Client: An arginine sits among the leucines and valines of this site on my target, an amino acid ABC transporter ATP-binding protein.

The target sequence is: MSMISVQNVSKKFGSREILKGLSFDVEENEFVALVGPSGSGKSTLLNMIGLLDNIDSGKILINGKVLPKVNSRSAVNYRKNVINYLFQSNALISTASVKDNLMLAMTFTEFSKDEKEKKIKETLRFVGLENRLNSKVNELSGGEQQRIAIVRAILKPGDIILADEPTGSLDPDMAQKSFDLIRSLRDQFGKTILIVTHNLDHAKQCDRIVSLKSAYLI

My starting minibinder, 93 residues long, is: SLEERARELAKNILQAAEDNDPVFAVKNAQKLADLLGYVKNPQEAIEKIQDAILEMEEEGDLEKLIRKVMEVLEKDYGIPKEILEEVLEEVRQ

Modelled complex:
Amino acid sequence: MSMISVQNVSKKFGSREILKGLSFDVEENEFVALVGPSGSGKSTLLNMIGLLDNIDSGKILINGKVLPKVNSRSAVNYRKNVINYLFQSNALISTASVKDNLMLAMTFTEFSKDEKEKKIKETLRFVGLENRLNSKVNELSGGEQQRIAIVRAILKPGDIILADEPTGSLDPDMAQKSFDLIRSLRDQFGKTILIVTHNLDHAKQCDRIVSLKSAYLI
Amino acid sequence: SLEERARELAKNILQAAEDNDPVFAVKNAQKLADLLGYVKNPQEAIEKIQDAILEMEEEGDLEKLIRKVMEVLEKDYGIPKEILEEVLEEVRQ
């Protein structure tokens, strides 16, 4: 059974149809790259799967259940407990410490405070940032902040990672290191990952590539 | 209309604040800034909304959160206070 199933999904912005009857599946523990030209609807599709935008027609299923409308209370539970987001903006509280940011990500876990702190330290060690536990996020480099966002995706509830050009603002060396770390979310933490990227070398390192065509390609 | 779309986005932002849903709040705050086109510093305004929602987890004061979000929507996005009061009533029904 697919973890994510996109079934005959269409989306329009005004009169312009961005996606027209798109279907594909993502299996549990699969690392899938979504590629296509600018304006082909890649980020729009990711937002619809992530319950940040509604579809116009068709349906999307996560774990066999049809996704609700984005403004429903059911959608809140998906965003809190099922789906993780690795967007170019990392959504960290810049004036709070790394520890504080990560404790907030674990709010809905069942761990005690001591267990949360232990897990935070272990996961920070995994990305080479244990020594930054008490640093404020605004004291970190962009690459360090990206690693903290990845740590958050490990610690926050949810087995689905939606990544939208997550390395697009990084220089080539840091982009490759960050991509390898994102891949480890599948390899070591059992996550299912759908990544939008224009980097074809990275796309080829995923389990599968899904190509979108421009909806106005006639 | 522009006014109707802006009102709907403001409603989604206030609903997300009520629900402690920062990802949905940020997405709709970005959409609203894009729609309006005149927000002077959209990234700063969006960060204020995000920070308010995330900090509410620690403080637990929903009314303080809602006042802060409404202040950003009024001052940074230029949405009239009376519209925001109407929208908040709709969210809380």

Consultant: That is the target's Arg79, in a helix facing the binder's Asp21 and Phe24. All structures and binding effects here are a model's plausible guesses, not measurements. Each mutant is built on and compared with the incumbent, the best binder so far.

Client: Is aspartate 21 to asparagine a neutral change for binding?

Consultant: No, it is predicted to be highly detrimental. Asp21, in a binder loop, rests against the target's Val76 and forms a salt bridge with Arg79. With asparagine, the model cannot place the binder reliably. The two side chains are similar in size, which points to the lost charge.

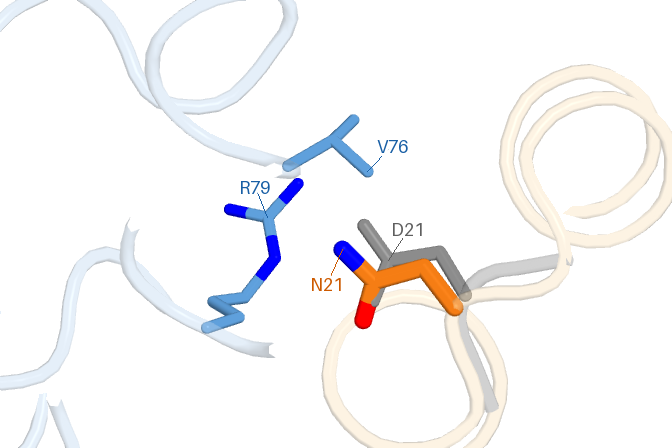
Aspartate 21 (gray) to asparagine (orange), laid onto the earlier pose, with target Val76 and Arg79 in blue. Here and below, any dashes link polar atoms that lie close in one sampled model; the text goes by what most predictions agree on, which may be fewer bonds.

Client: Would aspartate 51 to leucine make the binder better?

Consultant: Probably, yes: predicted binding improves, and this mutant becomes the incumbent. On the binder's third helix, Asp51 only grazes the target's Ile93, whereas leucine packs against it. Binder Lys31 and Gln50 also gain hydrogen bonds to the target backbone. Either the added packing or the removal of an acid beside a nonpolar residue could be helping.

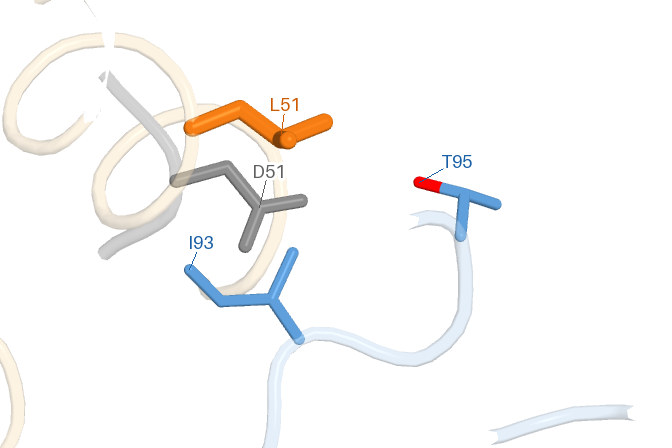
Aspartate 51 to leucine, with target Ile93 and Thr95.

Client: Would aspartate 21 to glutamate disrupt binding?

Consultant: Yes, modelled binding weakens. Glutamate keeps both the packing against target Val76 and the salt bridge to Arg79, but binder Asp19 loses its own contact with Val76. The extra methylene may nudge the loop, suggesting that length matters as well as charge.

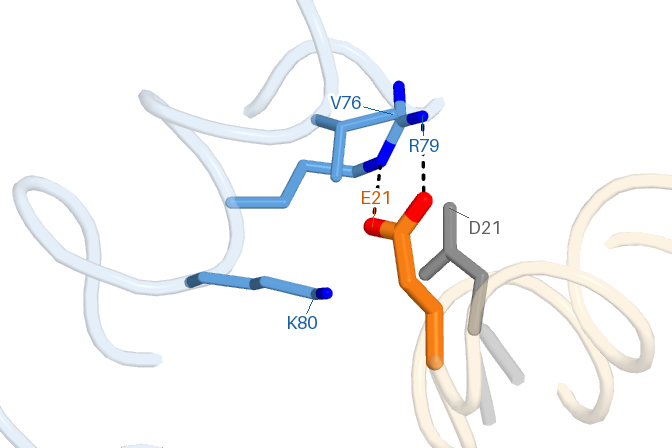
Aspartate 21 to glutamate, with target Val76, Arg79 and Lys80.

Client: Is leucine 51 to lysine a neutral mutation?

Consultant: Yes, about neutral in the prediction, so leucine stays. Lysine gives up most of the contact with target Ile93, while binder Leu54 picks up target Leu104. The earlier gain may therefore owe more to removing aspartate than to leucine's packing.

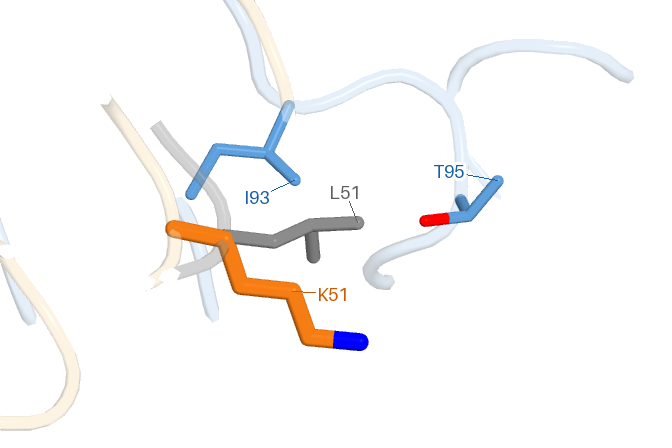
Leucine 51 to lysine, with target Ile93 and Thr95.

Client: Would phenylalanine 24 to leucine improve the binder?

Consultant: Probably not; the prediction looks worse. Phe24, on the binder's second helix, lies against the target's Leu52, Val70 and Arg79. Leucine reaches the same residues but presumably fills the space less well than a broad ring. Binder Lys31 also loses its hydrogen bond to the Leu52 backbone.

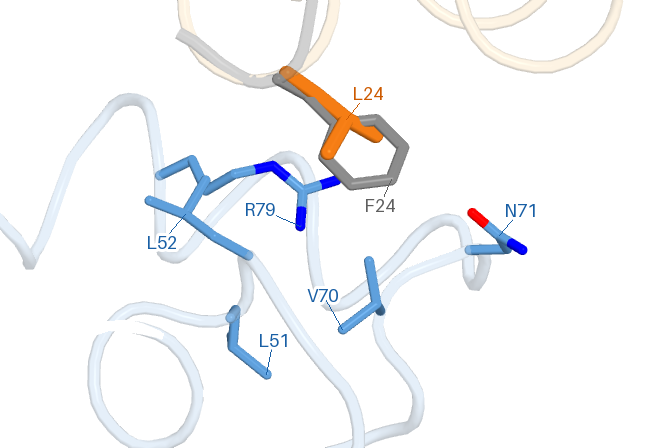
Phenylalanine 24 to leucine, with target Leu52, Val70 and Arg79.

Client: Would glutamate 47 to valine disrupt binding?

Consultant: Yes, binding is expected to suffer. From the binder's third helix, Glu47 packs against target Ile93 and Ser94 and hydrogen bonds to that serine's side chain and backbone. Valine's short, nonpolar side chain only brushes Ile93 and cannot make those bonds, which likely explains the drop.

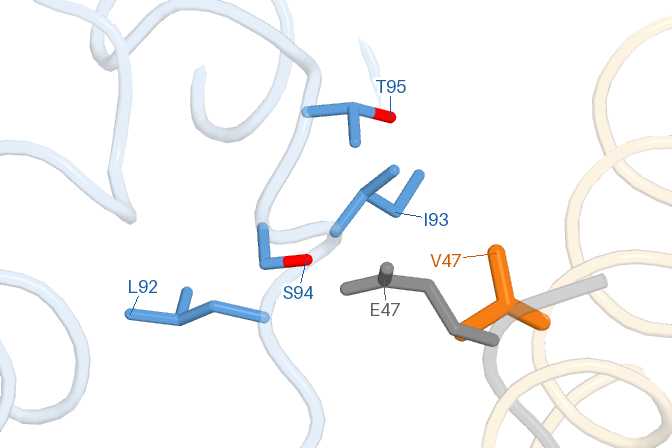
Glutamate 47 to valine, with target Ile93 and Ser94.

Client: Is phenylalanine 24 to lysine neutral?

Consultant: No, it is computed to be very harmful. No dependable bound arrangement emerges, so there are no new contacts to read. Plausibly, a positive charge is unwelcome where the ring meets the target's nonpolar Leu52 and Val70 and positive Arg79.

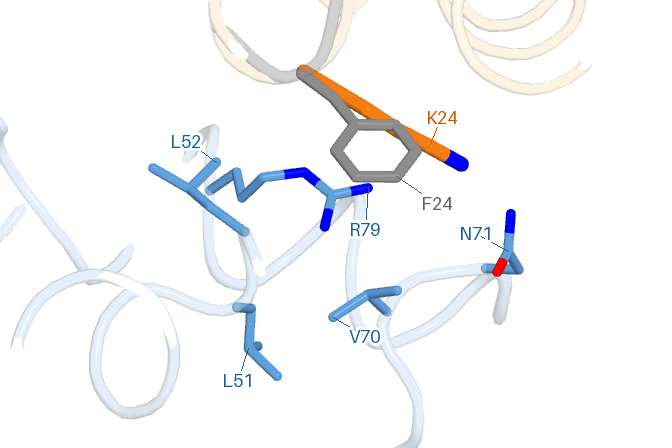
Phenylalanine 24 to lysine, laid onto the earlier pose, with target Leu52, Val70 and Arg79.

Client: Would lysine 31 to glycine make a better binder?

Consultant: Probably not; it looks worse in the model. Lys31, on the binder's second helix, makes a salt bridge with target Asp53 and a hydrogen bond to the Leu52 backbone. Glycine keeps no lasting contact, and its flexibility may also loosen the helix.

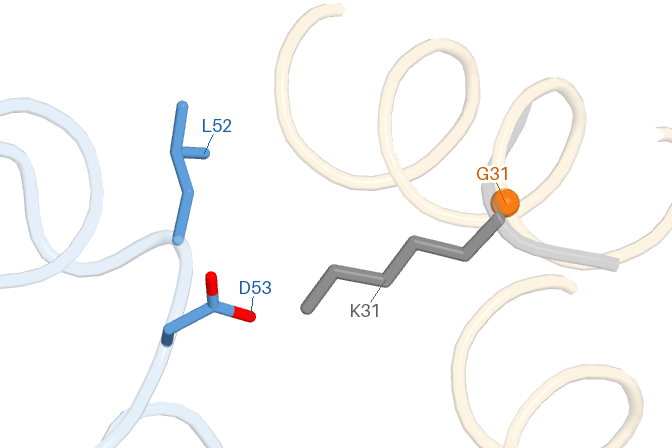
Lysine 31 to glycine, with target Leu52 and Asp53.

Client: With the binder's Leu51 in place, would aspartate 21 to asparagine disrupt binding?

Consultant: Yes, severely, according to the prediction. The incumbent holds its salt bridge to target Arg79, while the mutant again has no trustworthy placement. The gain at position 51 apparently cannot make up for the missing charge.

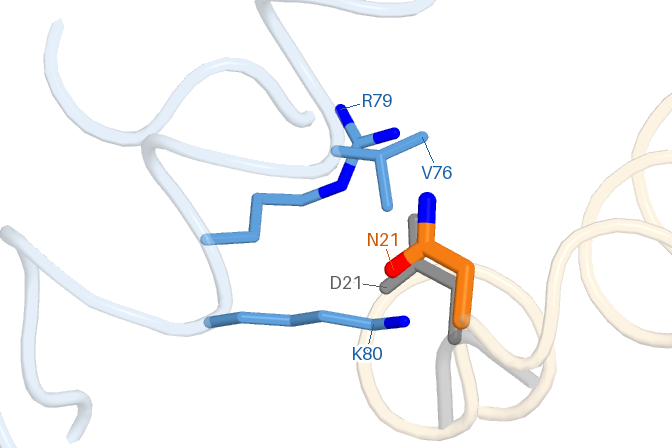
Aspartate 21 to asparagine, laid onto the earlier pose, with target Val76, Arg79 and Lys80.

Client: Is glutamate 47 to arginine neutral for binding?

Consultant: No, the predicted loss is large. The hydrogen bonds to target Ser94 vanish, and arginine merely skims Ser94 and Thr95. This target loop seems to prefer a hydrogen bond acceptor, and arginine is a bulky donor.

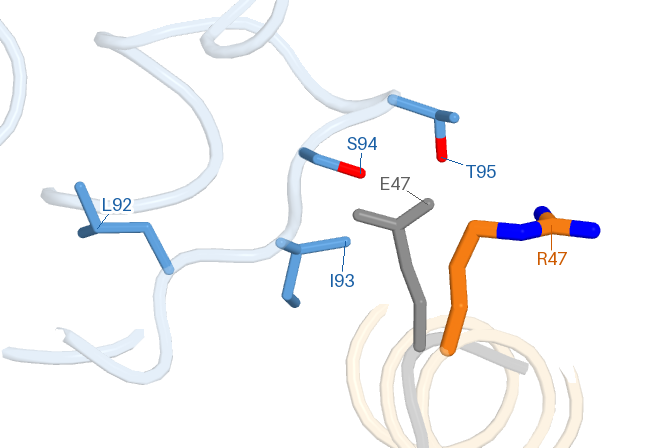
Glutamate 47 to arginine, with target Ile93, Ser94 and Thr95.

Client: Would lysine 27 to tyrosine make the binder better?

Consultant: Probably, yes, and by a wide predicted margin, so it joins Leu51 in the incumbent. On the binder's second helix, Lys27 packs only against target Leu52. Tyrosine spreads across the target's Asn47, Leu52 and Asp53 and hydrogen bonds to Asp53. A flat ring with a polar tip appears to suit this mixed surface, outweighing the loss of binder Lys31's bond to the Leu52 backbone.

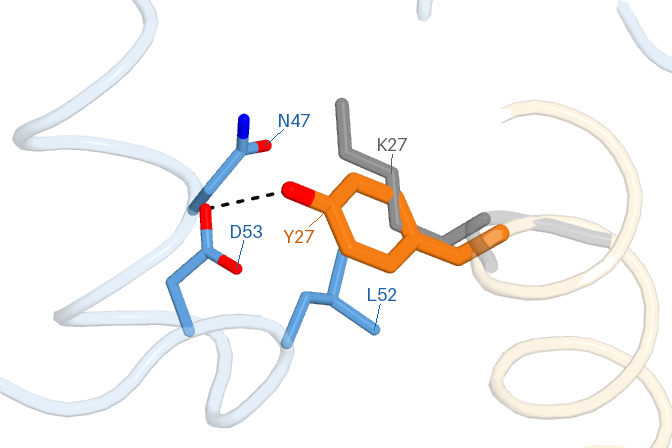
Lysine 27 to tyrosine, with target Asn47, Leu52 and Asp53.

Client: Would isoleucine 53 to phenylalanine disrupt binding?

Consultant: No, it enhances predicted binding and is carried forward. At this position on the binder's third helix, both side chains make only glancing contact with target Leu104, so the contacts do not explain the gain.

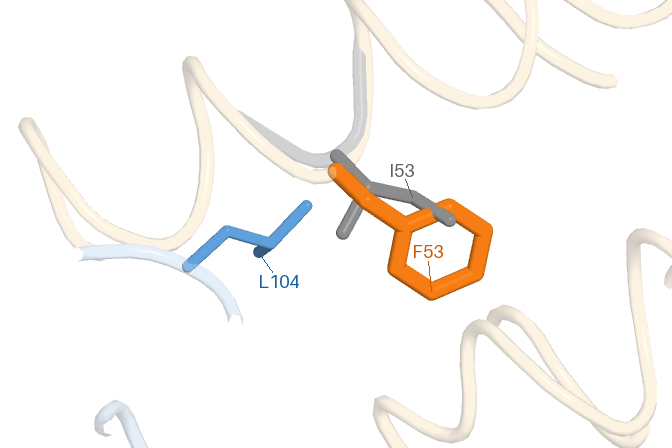
Isoleucine 53 to phenylalanine, with target Leu104.

Client: On this incumbent, is phenylalanine 24 to lysine neutral?

Consultant: No, modelled binding is again far worse. This time there is a structure to read: lysine hydrogen bonds to target Asn71 and still lies along Arg79, but loses Leu52 and Val70. It also puts its positive charge near the arginine's, so repulsion probably compounds the lost packing.

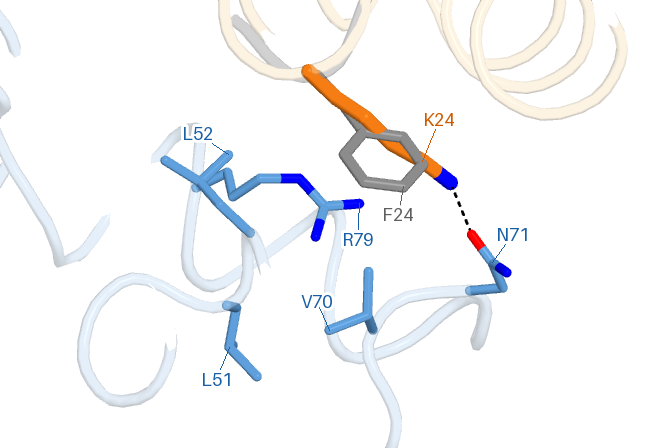
Phenylalanine 24 to lysine, with target Leu52, Val70, Asn71 and Arg79.

Client: Would tyrosine 27 to glycine improve things?

Consultant: Probably not; computed binding is weaker. In the incumbent, the tyrosine covers target Leu52 and hydrogen bonds to both Asn47 and Asp53. Glycine holds none of these, and binder Phe24 also loses Leu52, hinting that the two rings support each other. Binder Lys31 regains its bond to the target backbone, but that seems insufficient.

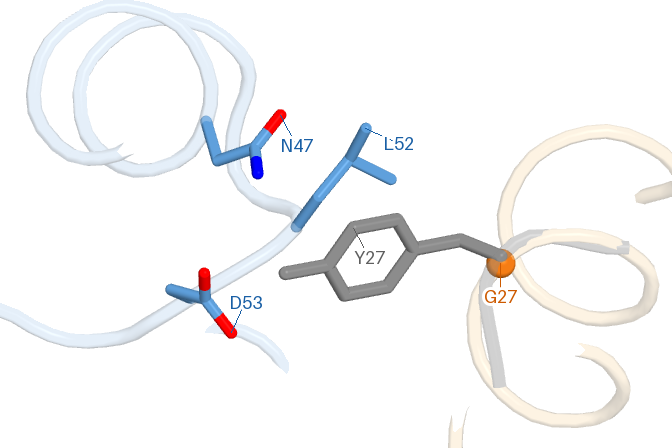
Tyrosine 27 to glycine, with target Asn47, Leu52 and Asp53.

Client: Would aspartate 19 to glutamate disrupt binding?

Consultant: No, predicted binding looks undisturbed, and the incumbent keeps aspartate. Either residue, on the binder's first helix, touches target Val76 and bonds through its backbone to Lys80. Glutamate adds a salt bridge to target Arg73, and binder Gln15 gains a hydrogen bond to the backbone of target Asn71. These bring no clear benefit, perhaps because water competes for such polar groups.

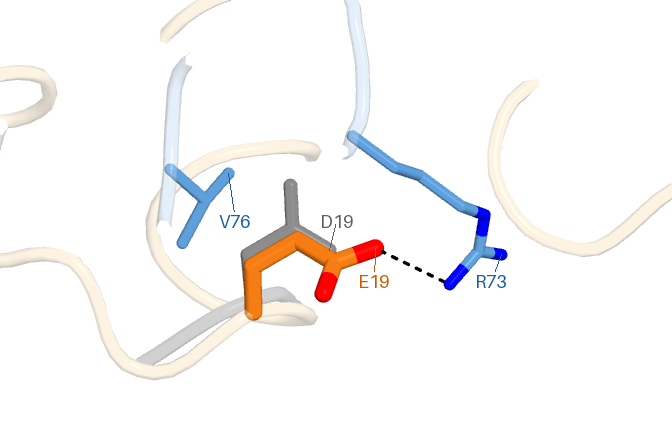
Aspartate 19 to glutamate, with target Arg73 and Val76.

Client: Is aspartate 21 to tyrosine a neutral change?

Consultant: No, it is predicted to be strongly detrimental, and the model finds no convincing way to seat the binder. Tyrosine cannot replace the salt bridge to target Arg79, and its ring may be too large for the space beside Val76.

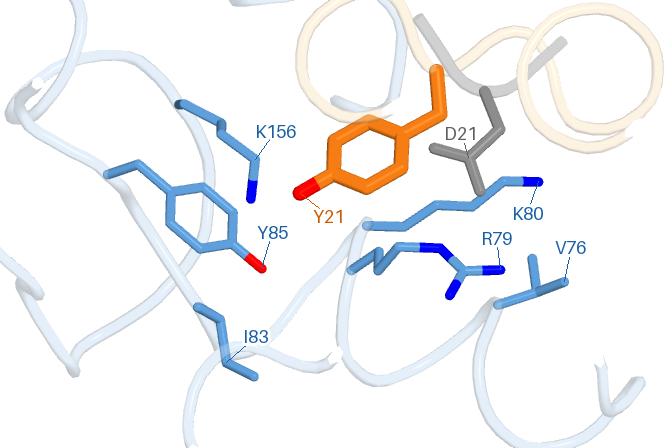
Aspartate 21 to tyrosine, laid onto the earlier pose, with target Val76, Arg79 and Lys80.

Client: Would phenylalanine 24 to glutamine make the binder better?

Consultant: Probably not; it looks far worse in the prediction. Glutamine stays against target Arg79 but lets go of Leu52 and Val70. Since it is uncharged, losing the nonpolar packing seems costly even without repulsion.

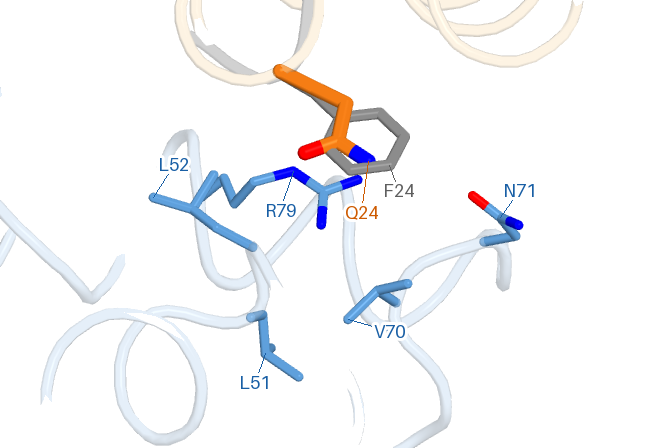
Phenylalanine 24 to glutamine, with target Leu52, Val70 and Arg79.

Client: Which design ranks highest overall?

Consultant: The one combining aspartate 51 to leucine, lysine 27 to tyrosine and isoleucine 53 to phenylalanine. It is predicted to bind far better than the start, with a confidently modelled interface.

Its sequence is: SLEERARELAKNILQAAEDNDPVFAVYNAQKLADLLGYVKNPQEAIEKIQLAFLEMEEEGDLEKLIRKVMEVLEKDYGIPKEILEEVLEEVRQ

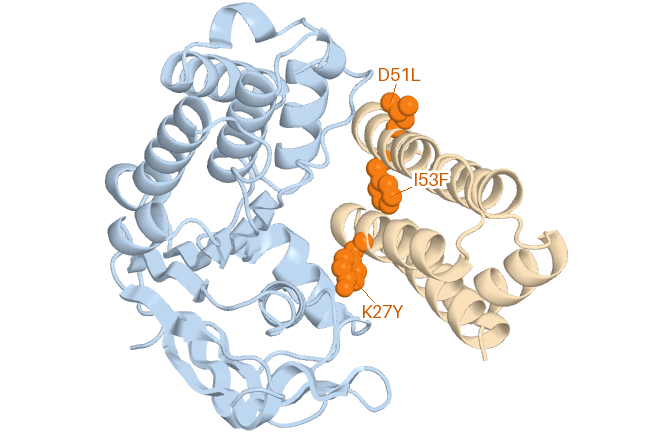
The final complex, with the target pale blue, the binder pale orange and the side chains that differ from the start as orange spheres.

Client: What does this target want from a binder?

Consultant: The predictions favor a short acid at binder position 21, paired with target Arg79, and a nonpolar aromatic ring at 24, against the target's Leu52, Val70 and Arg79. They favor tyrosine at 27, combining packing and hydrogen bonds across target Asn47, Leu52 and Asp53, with lysine at 31 to pair with that aspartate.

On the binder's third helix, they favor glutamate at 47, which in the final model hydrogen bonds to target Ser94 and Thr95, and phenylalanine at 53, for reasons that remain unclear. Position 51 does about equally well with leucine or lysine, and position 19, on the first helix, takes either acid.

By the same predictions, avoid a neutral or longer side chain at 21, a smaller or especially a polar or positive one at 24, glycine at 27 or 31, valine or arginine at 47, and aspartate at 51.